The nanobody in this post covers a patch of a Methylomonas protein that contains a 4'-phosphopantetheinyl transferase domain. The patch takes in the end of a helix, the neighboring strands and loops near both ends of the chain, and it mixes aromatic side chains, exposed backbone and arginines.

Target: MLRANFVDVWYADLERLDLGALRALDALLPDRERGLVQAYKRLEQRHRFVAVRGLLRRTLAGYLGVEPQELVFELGEFGKPALQAAELYFNISHSGAHLLIAVADFGPVGVDVETVRAGRNLHALAGRCFSGREYRDWAALPADQQLPGFYRLWVKKEAFVKAVGRGIAAGLELCEFAVEPGGQVAAIPAEFGVAGDWSAVELQLGDANAAAALVVPNKPYAFSCRKLEPGG

Starting nanobody: QVQLVESGGGLVQAGGSLRLSCAASGFTFSPLEMAWYRQAPGKEREWVAAIYIYTGKLKYADSVKGRFTISRDNAKNTVYLQMNSLKPEDTAVYYCYVFNSGDYWGQGTQVTVSA

Folding the sequences together gives this model.
């Protein structure tokens, strides 16, 4: 392939999907995943599974030129889904009504979205999940910047953990980011390389109640962020 | 926003050829897939051929393999369907389809193949 490296981020508002869209997405699922849908007791959980998995299959199939039902996913050691062939990397995240799908052709990608929730428990969460330096720098932010700063740091750390194929917080406090807007990797365990090997992008979804980030290897790439609107 | 306009349909005798065109406009990003579908009277719309932009793969329904060729302009604004050795059963309205940020359809162009 002679094309430049790319990363595409697809975002969707799950609350905008009507029953017709959900039916179309359900038709994209293989029989085994339809069986998994029936295991959910609540209709909204069934709809969420169909929406998330259907959009993922539609999107990836568009890149690979296969039927969405034909895609085969494998789970990594920590539960990160991957395509059977390693020619295309992806990661998915959803929180509240927000869905993110990141697709890259040059290396592992991580993406995270979180619904921003105001609350006084941020210091407890930060104490558990941030390094000592991250906690001190975050806590030193002006009061009106601590909530956005917390989620900005959180989504970048989660995106990094996903990019390196980990799903559990083991080692998460050792992964440090600079706290300010646009802050990059500051320190990581040597098994993941050096800090400069990674690039973090804060994603703007147009919703003040969502924080989102992308982490990819630090290489030149073309970037797009586009809205998924099933049904045109 | 996105607009797909088909042209090139018409009446042709069995064994003849037609070339369909689909002019696409209003895209912010390159499509992932461009395709042709058709719908015969009283039947459901069926897939005919597709081109997948990222891989360059071309795919065809079994009923048209060897007779139809899908192609794309290098400028990425137009997709074509060359239809050779036409049969009466190819009579249908042919629709252009694009997957980009969603599913986009043209208005359709009539192809009629007389015996």
């Amino acid at each position: 392939m002679l094309r430049a490296n790319f990363v595409d981020v697809w975002y969707a508002d799950l609350e905008r999907l009507d029953l017709g869209a959900l039916r179309a997405l359900d038709a994209l699922l293989p029989d085994r995943e339809r069986g998994l849908v029936q295991a959910y007791k609540r209709l909204e959980q069934r709809h969420r599974f169909v929406a998330v998995r259907g959009l993922l299959r539609r999107t990836l199939a568009g890149y690979l030129g296969v039927e969405p039902q034909e895609l085969v996913f494998e789970l990594g050691e920590f539960g990160k889904p991957a395509l059977q062939a390693a020619e295309l990397y992806f990661n998915i995240s959803h929180s509240g009504a927000h869905l993110l799908i990141a697709v890259a052709d040059f290396g592992p990608v991580g993406v995270d979205v979180e619904t921003v929730r105001a609350g006084r428990n941020l210091h407890a969460l930060a104490g558990r999940c941030f390094s000592g330096r991250e906690y001190r720098d975050w806590a030193a932010l002006p009061a009106d910047q601590q909530l956005p700063g917390f989620y900005r740091l959180w989504v970048k750390k989660e995106a990094f953990v996903k990019a390196v194929g980990r799903g559990i917080a083991a080692g998460l406090e050792l992964c440090e980011f600079a706290v300010e807007p646009g802050g990059q990797v500051a320190a990581i365990p040597a098994e993941f390389g050096v800090a400069g090997d990674w690039s973090a992008v804060e994603l703007q979804l147009g919703d003040a109640n969502a924080a989102a980030a992308l982490v990819v290897p630090n290489k030149p790439y073309a970037f797009s962020c586009r809205k998924l609107e099933p049904g045109g | 926003q996105v607009q797909l306009v088909e042209s090139g349909g018409g009446l042709v005798q069995a064994g003849g050829s037609l070339r369909l065109s689909c002019a696409a406009s209003g895209f912010t990003f390159s499509p992932l897939e461009m395709a042709w579908y058709r719908q015969a009277p009283g039947k459901e719309r069926e897939w005919v051929a597709a081109i997948y932009i990222y891989t360059g793969k071309l795919k065809y329904a079994d009923s048209v393999k060897g007779r139809f060729t899908i192609s794309r302009d290098n400028a990425k604004n137009t997709v074509y369907l060359q239809m050779n050795s036409l049969k009466p059963e190819d009579t249908a309205v042919y629709y252009c389809y694009v997957f980009n940020s969603g599913d986009y359809w043209g208005q359709g162009t009539q192809v009629t193949v007389s015996a």

All structures here are computed, and each shift in binding is a model's prediction about the interface, never a measurement. Residues are numbered sequentially along each chain, without an antibody numbering scheme. Every change is made to the nanobody, and each design is compared with the parent, the best design up to that point.

## Design 1: F29A

Problem: F29 in CDR1 rests against the target's S224 and R226. Does F29A leave predicted binding intact?

Solution: No, it impairs it, and the model finds no convincing docked position. Losing the ring may remove support that this parent needs.

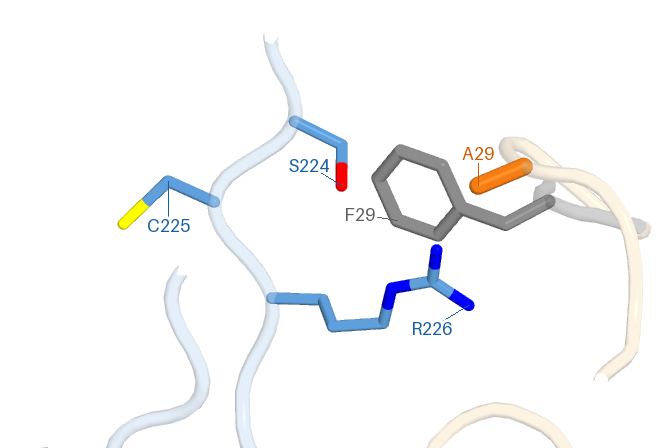
F29A beside target S224, C225 and R226, with the old side chain gray, the new one orange and target residues blue. Here and below, any dashes link polar atoms that lie close in one sampled model; a bond that most other predictions lack is treated as absent in the text.

## Design 2: N100D and S101T

Problem: In CDR3, N100 hydrogen-bonds to target R226, and S101 pairs backbone to backbone with target E229. Gain, loss or no change from N100D with S101T?

Solution: A predicted gain, making this the parent. D100 forms a salt bridge with R226, while T101 keeps the backbone bond and packs against target R226 and K227. Elsewhere, the nanobody's Y54 trades contact with target L88 for a hydrogen bond to D8. The added charge and methyl group could both help, but their effects can't be separated.

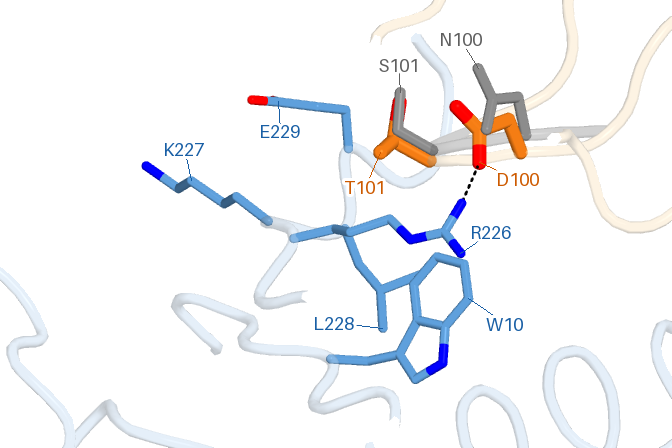
N100D and S101T with target W10, R226, K227, L228 and E229.

## Design 3: F29V and T101I

Problem: F29 touches target S224 and R226, and T101 lies along R226, K227 and E229. With F29V and T101I, is the variant expected to bind less well than the parent?

Solution: Yes, far less well, with no reliable placement. Valine offers less surface than the ring, and isoleucine swaps a hydroxyl for extra bulk. Either could be responsible.

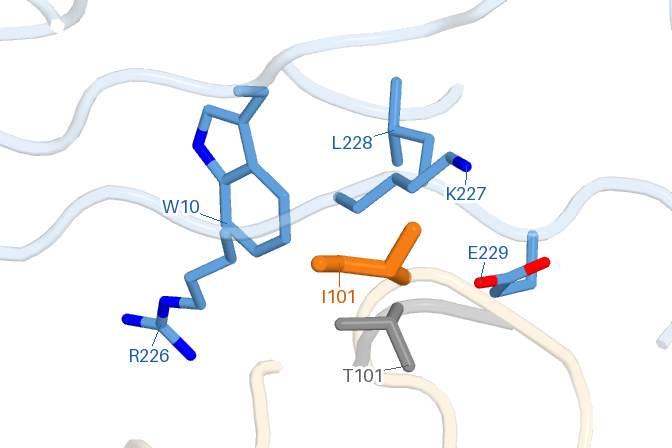
T101I laid onto the parent's pose, near target W10 and R226 through E229.

## Design 4: L32M

Problem: L32 in CDR1 nestles against target W10, G62 and Y63. Does L32M improve predicted recognition?

Solution: No, recognition worsens sharply, and the docking becomes uncertain. Methionine is also hydrophobic, so this aromatic patch probably favors leucine's particular shape.

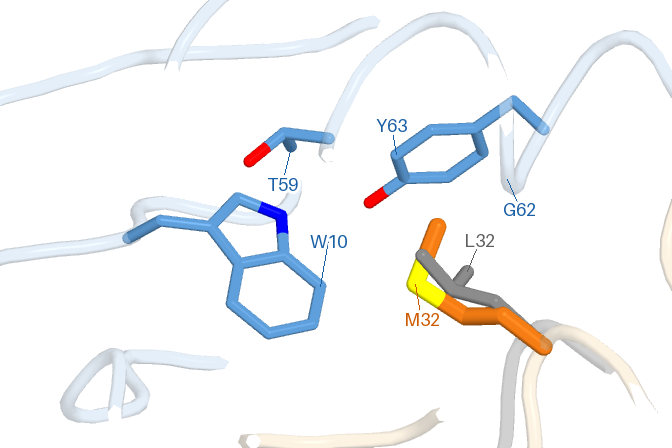
L32M with target W10, T59, G62 and Y63.

## Design 5: Y52S

Problem: Y52 in CDR2 lies against target G65, just past the helix. Is predicted binding impaired by Y52S?

Solution: Yes, severely, and no dependable complex emerges. Glycine leaves the backbone exposed, and a broad ring plausibly covers it in a way serine cannot.

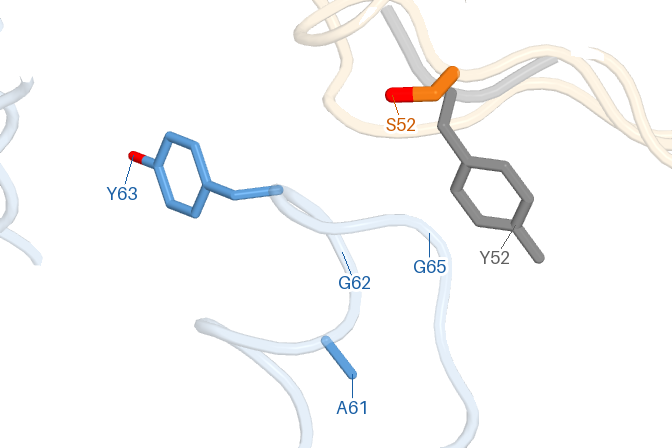
Y52S laid onto the parent's pose, near target A61, G62, Y63 and G65.

## Design 6: F99M

Problem: F99 in CDR3 leans on R58 in the target's helix. Real talk, is F99M bad news for binding?

Solution: No, good news: predicted binding rises, and this becomes the parent. M99 touches both R58 and G62, and the backbones of the nanobody's D100 and G102 gain hydrogen bonds to R58. A slimmer, flexible side chain may let the loop settle against the helix.

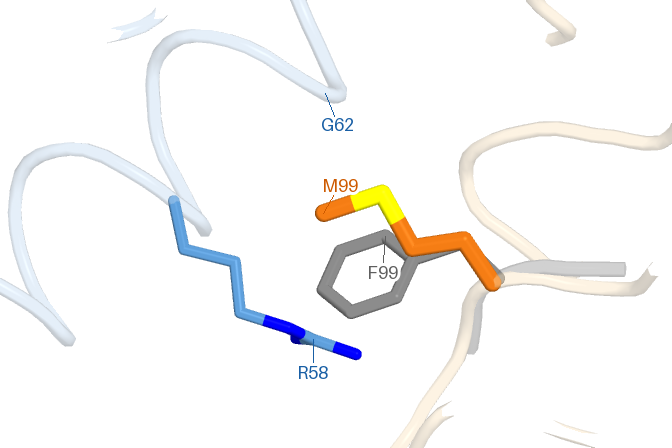
F99M with target R58 and G62.

## Design 7: E33P and T101S

Problem: E33 in CDR1 has no lasting contact with the target, while T101 meets R226, K227 and E229. Does binding survive E33P with T101S in the model?

Solution: No, it drops steeply, with no clear binding position. Proline might distort the backbone next to L32, and returning to serine removes a methyl group. The pairing hides which matters more.

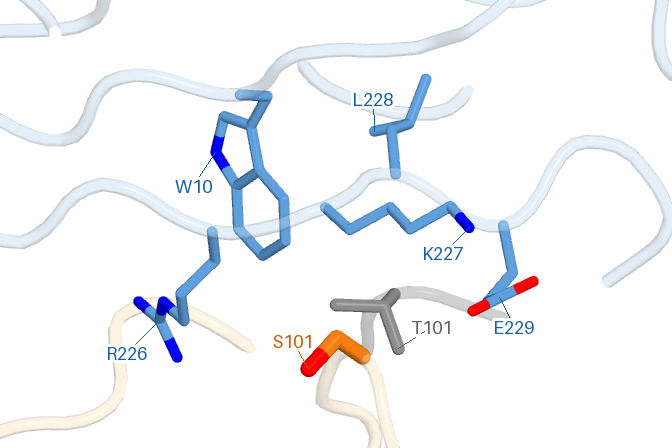
T101S with target W10 and R226 through E229.

## Design 8: Y52D and Y54F

Problem: Y52 covers target G65, and its CDR2 neighbor Y54 sits against target F6, Y63 and, in this parent, L88. Do Y52D and Y54F bring a gain, a loss or no change?

Solution: A large predicted loss, without a trustworthy pose. Losing the ring at 52 could be enough, as with serine, so this says little about Y54's hydroxyl.

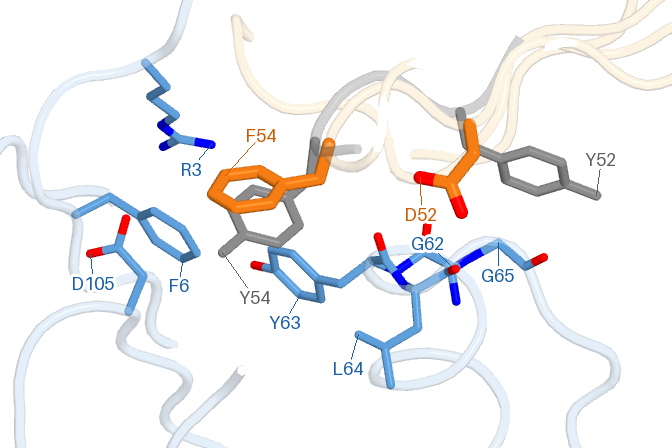
Y52D and Y54F laid onto the parent's pose, near target R3, F6, G62 through G65 and D105.

## Design 9: D100I

Problem: D100 makes a salt bridge to target R226 and a backbone hydrogen bond to R58. Does the D100I variant bind less well than the parent?

Solution: Yes, much less well by prediction, and the model can't place it with confidence. Isoleucine cannot offer R226 a charge or a side-chain hydrogen bond, which likely explains the drop.

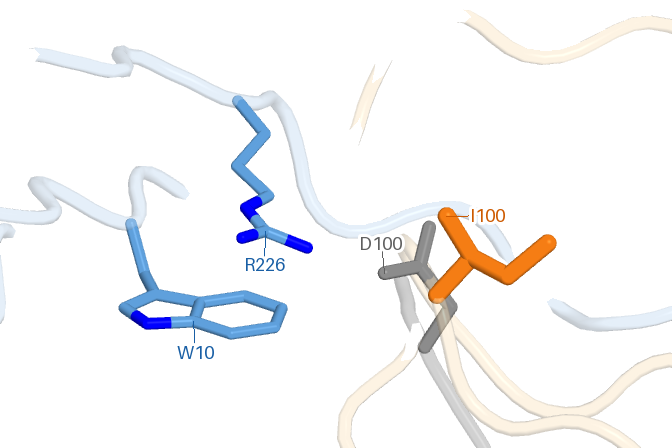
D100I with target W10 and R226.

## Design 10: Y52R and Y104E

Problem: Y52 rests on target G65, whereas Y104 in CDR3 makes no regular contact. Do Y52R and Y104E improve recognition of the target?

Solution: No, computed recognition is far worse, and the pose is in doubt. Arginine may be a poor substitute for a flat ring, though Y104E could also unsettle CDR3.

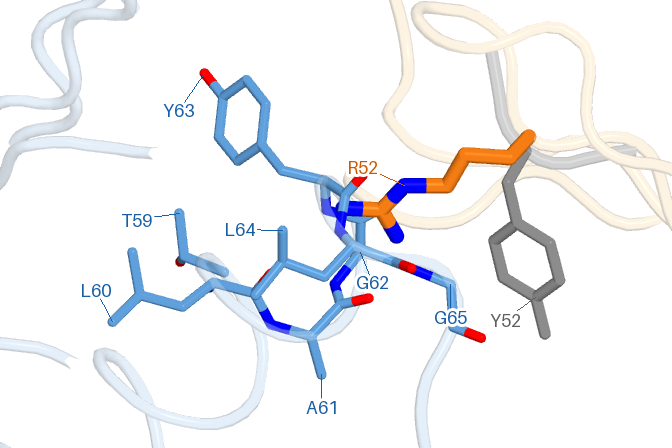
Y52R laid onto the parent's pose, near target T59 through G65.

## Design 11: L32T

Problem: L32 packs against target W10, G62 and Y63. Is binding impaired by L32T?

Solution: Yes, the prediction is much poorer, with no settled docking. Shorter and more polar, threonine probably fills the space beside the aromatic rings less well.

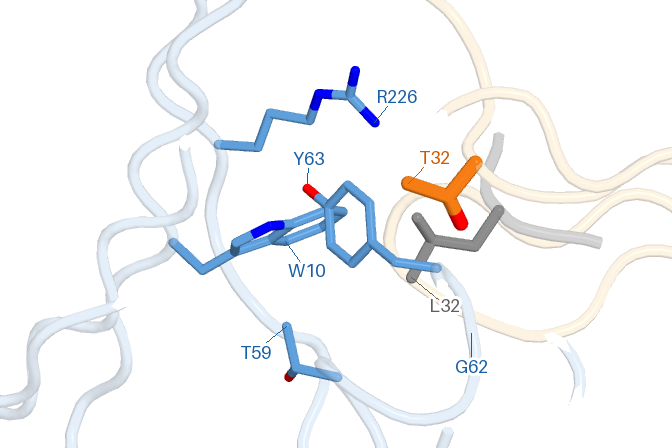
L32T with target W10, T59, G62, Y63 and R226.

## Design 12: F29I and Y52N

Problem: F29 contacts target S224 and R226, and Y52 contacts G65. Are F29I and Y52N bad news for binding?

Solution: Yes, predicted binding suffers badly, and no credible arrangement appears. This fits a need for the ring at 52, but isoleucine at 29 may share the blame.

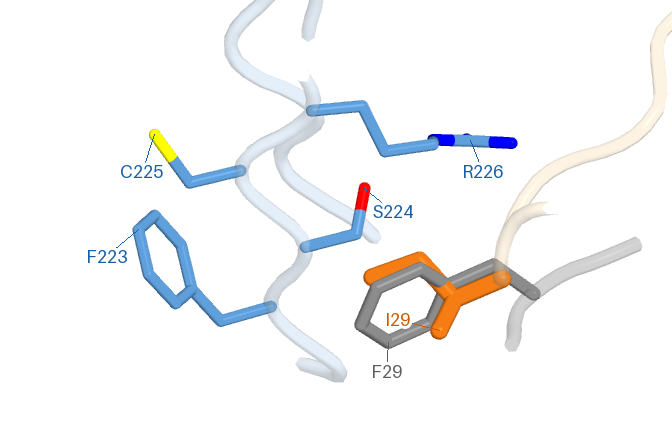
F29I laid onto the parent's pose, near target F223 through R226.

## Design 13: L32I and D100N

Problem: L32 sits on target W10, G62 and Y63, while D100 engages R58 and R226. Do L32I and D100N leave binding intact?

Solution: No, it is predicted to weaken greatly, and the placement is unreliable. One change moves a branch point and the other removes a charge. The starting design docks with N100, which casts some suspicion on isoleucine, but neither is isolated here.

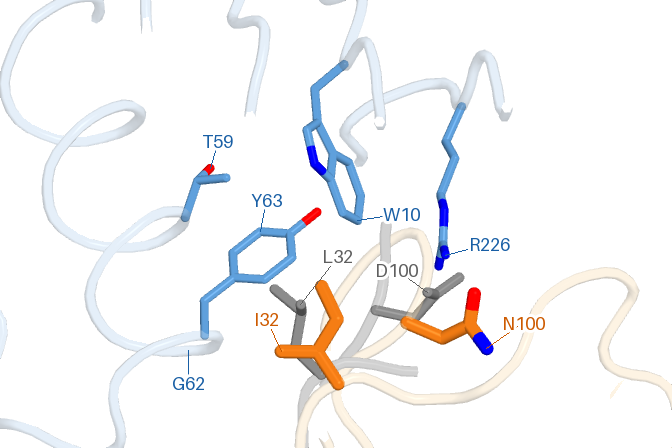
L32I and D100N with target W10, T59, G62, Y63 and R226.

## Design 14: Y52Q

Problem: Y52 lies over target G65. Gain, loss or no change from Y52Q?

Solution: A heavy loss in the model, with no firm pose. Glutamine reaches farther than serine and still falls short, suggesting that the aromatic face is what counts.

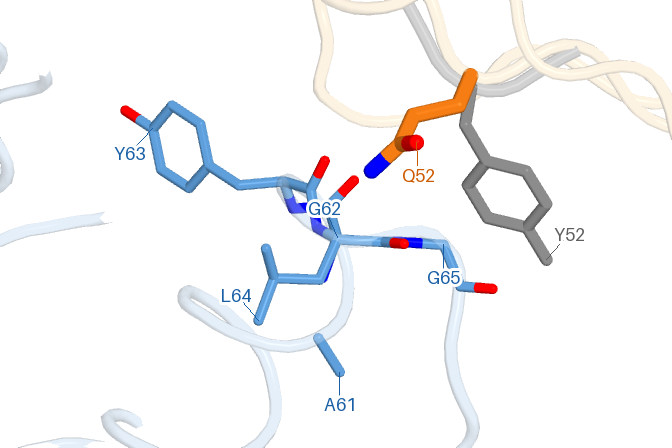
Y52Q laid onto the parent's pose, near target A61 through G65.

## Design 15: F29A and E33K

Problem: F29 packs against target S224 and R226, and E33 has no steady partner on the target. With F29A and E33K, does the variant bind less well than the parent?

Solution: No, it is predicted to bind far better and is carried forward. A29 keeps contact with R226, while K33 also lacks a steady partner. In CDR2, Y54 gains packing against target R3, and K57 against G65.

These contacts don't readily explain so large a gain. F29A alone hurt in design 1, so the charge reversal at 33, the intervening CDR3 changes or both may make room for alanine to work. E33K is never tested alone.

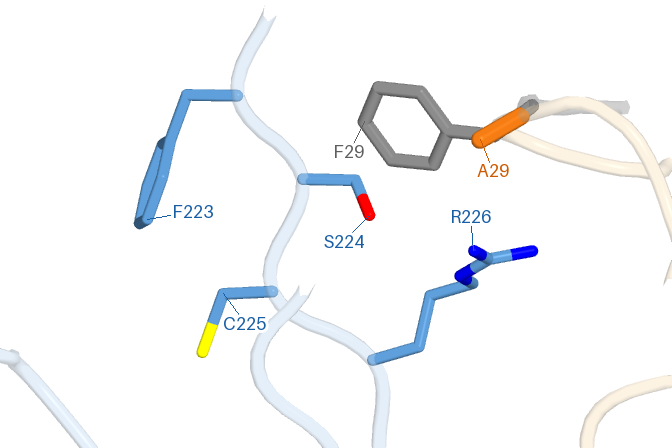
F29A with target F223, S224, C225 and R226.

## What the target wants

Design 15 is the best overall. It carries F29A, E33K, F99M, N100D and S101T, has a confidently modelled interface and is predicted to bind far better than the start.

Final nanobody: QVQLVESGGGLVQAGGSLRLSCAASGFTASPLKMAWYRQAPGKEREWVAAIYIYTGKLKYADSVKGRFTISRDNAKNTVYLQMNSLKPEDTAVYYCYVMDTGDYWGQGTQVTVSA

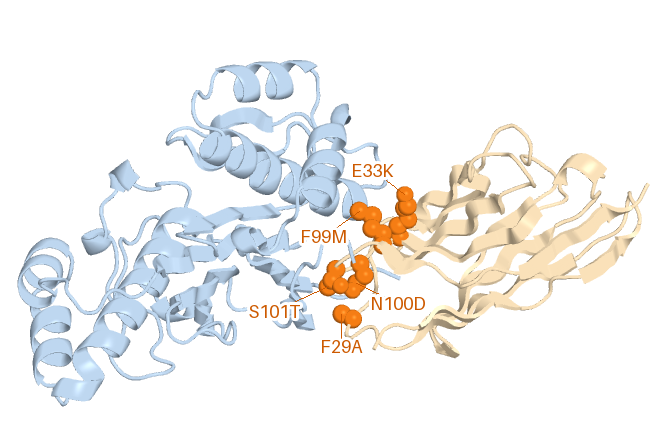
The final complex, with the target pale blue, the nanobody pale orange and side chains that differ from the start as orange spheres.

The predictions favor leucine at nanobody position 32, against target W10, G62 and Y63, and tyrosine at 52, over G65. The rest of CDR2 supports them: Y54 lies among target R3, F6, Y63, L88 and D105, and K57 and K59 hydrogen-bond to the backbone of L64 and G65. None of those three is tested by itself.

In CDR3, the model favors flexible methionine at 99 against target R58 and acidic aspartate at 100 facing R226. Threonine at 101 accompanies them, pairing its backbone with target E229, and the unchanged D103 forms a salt bridge with R58. Alanine at 29 is favored only in the design that also has lysine at 33 and this CDR3, so they are best kept together.

The predictions argue against reshaping or shortening L32, replacing Y52's ring with a polar side chain, and putting a hydrophobic residue such as isoleucine at 100.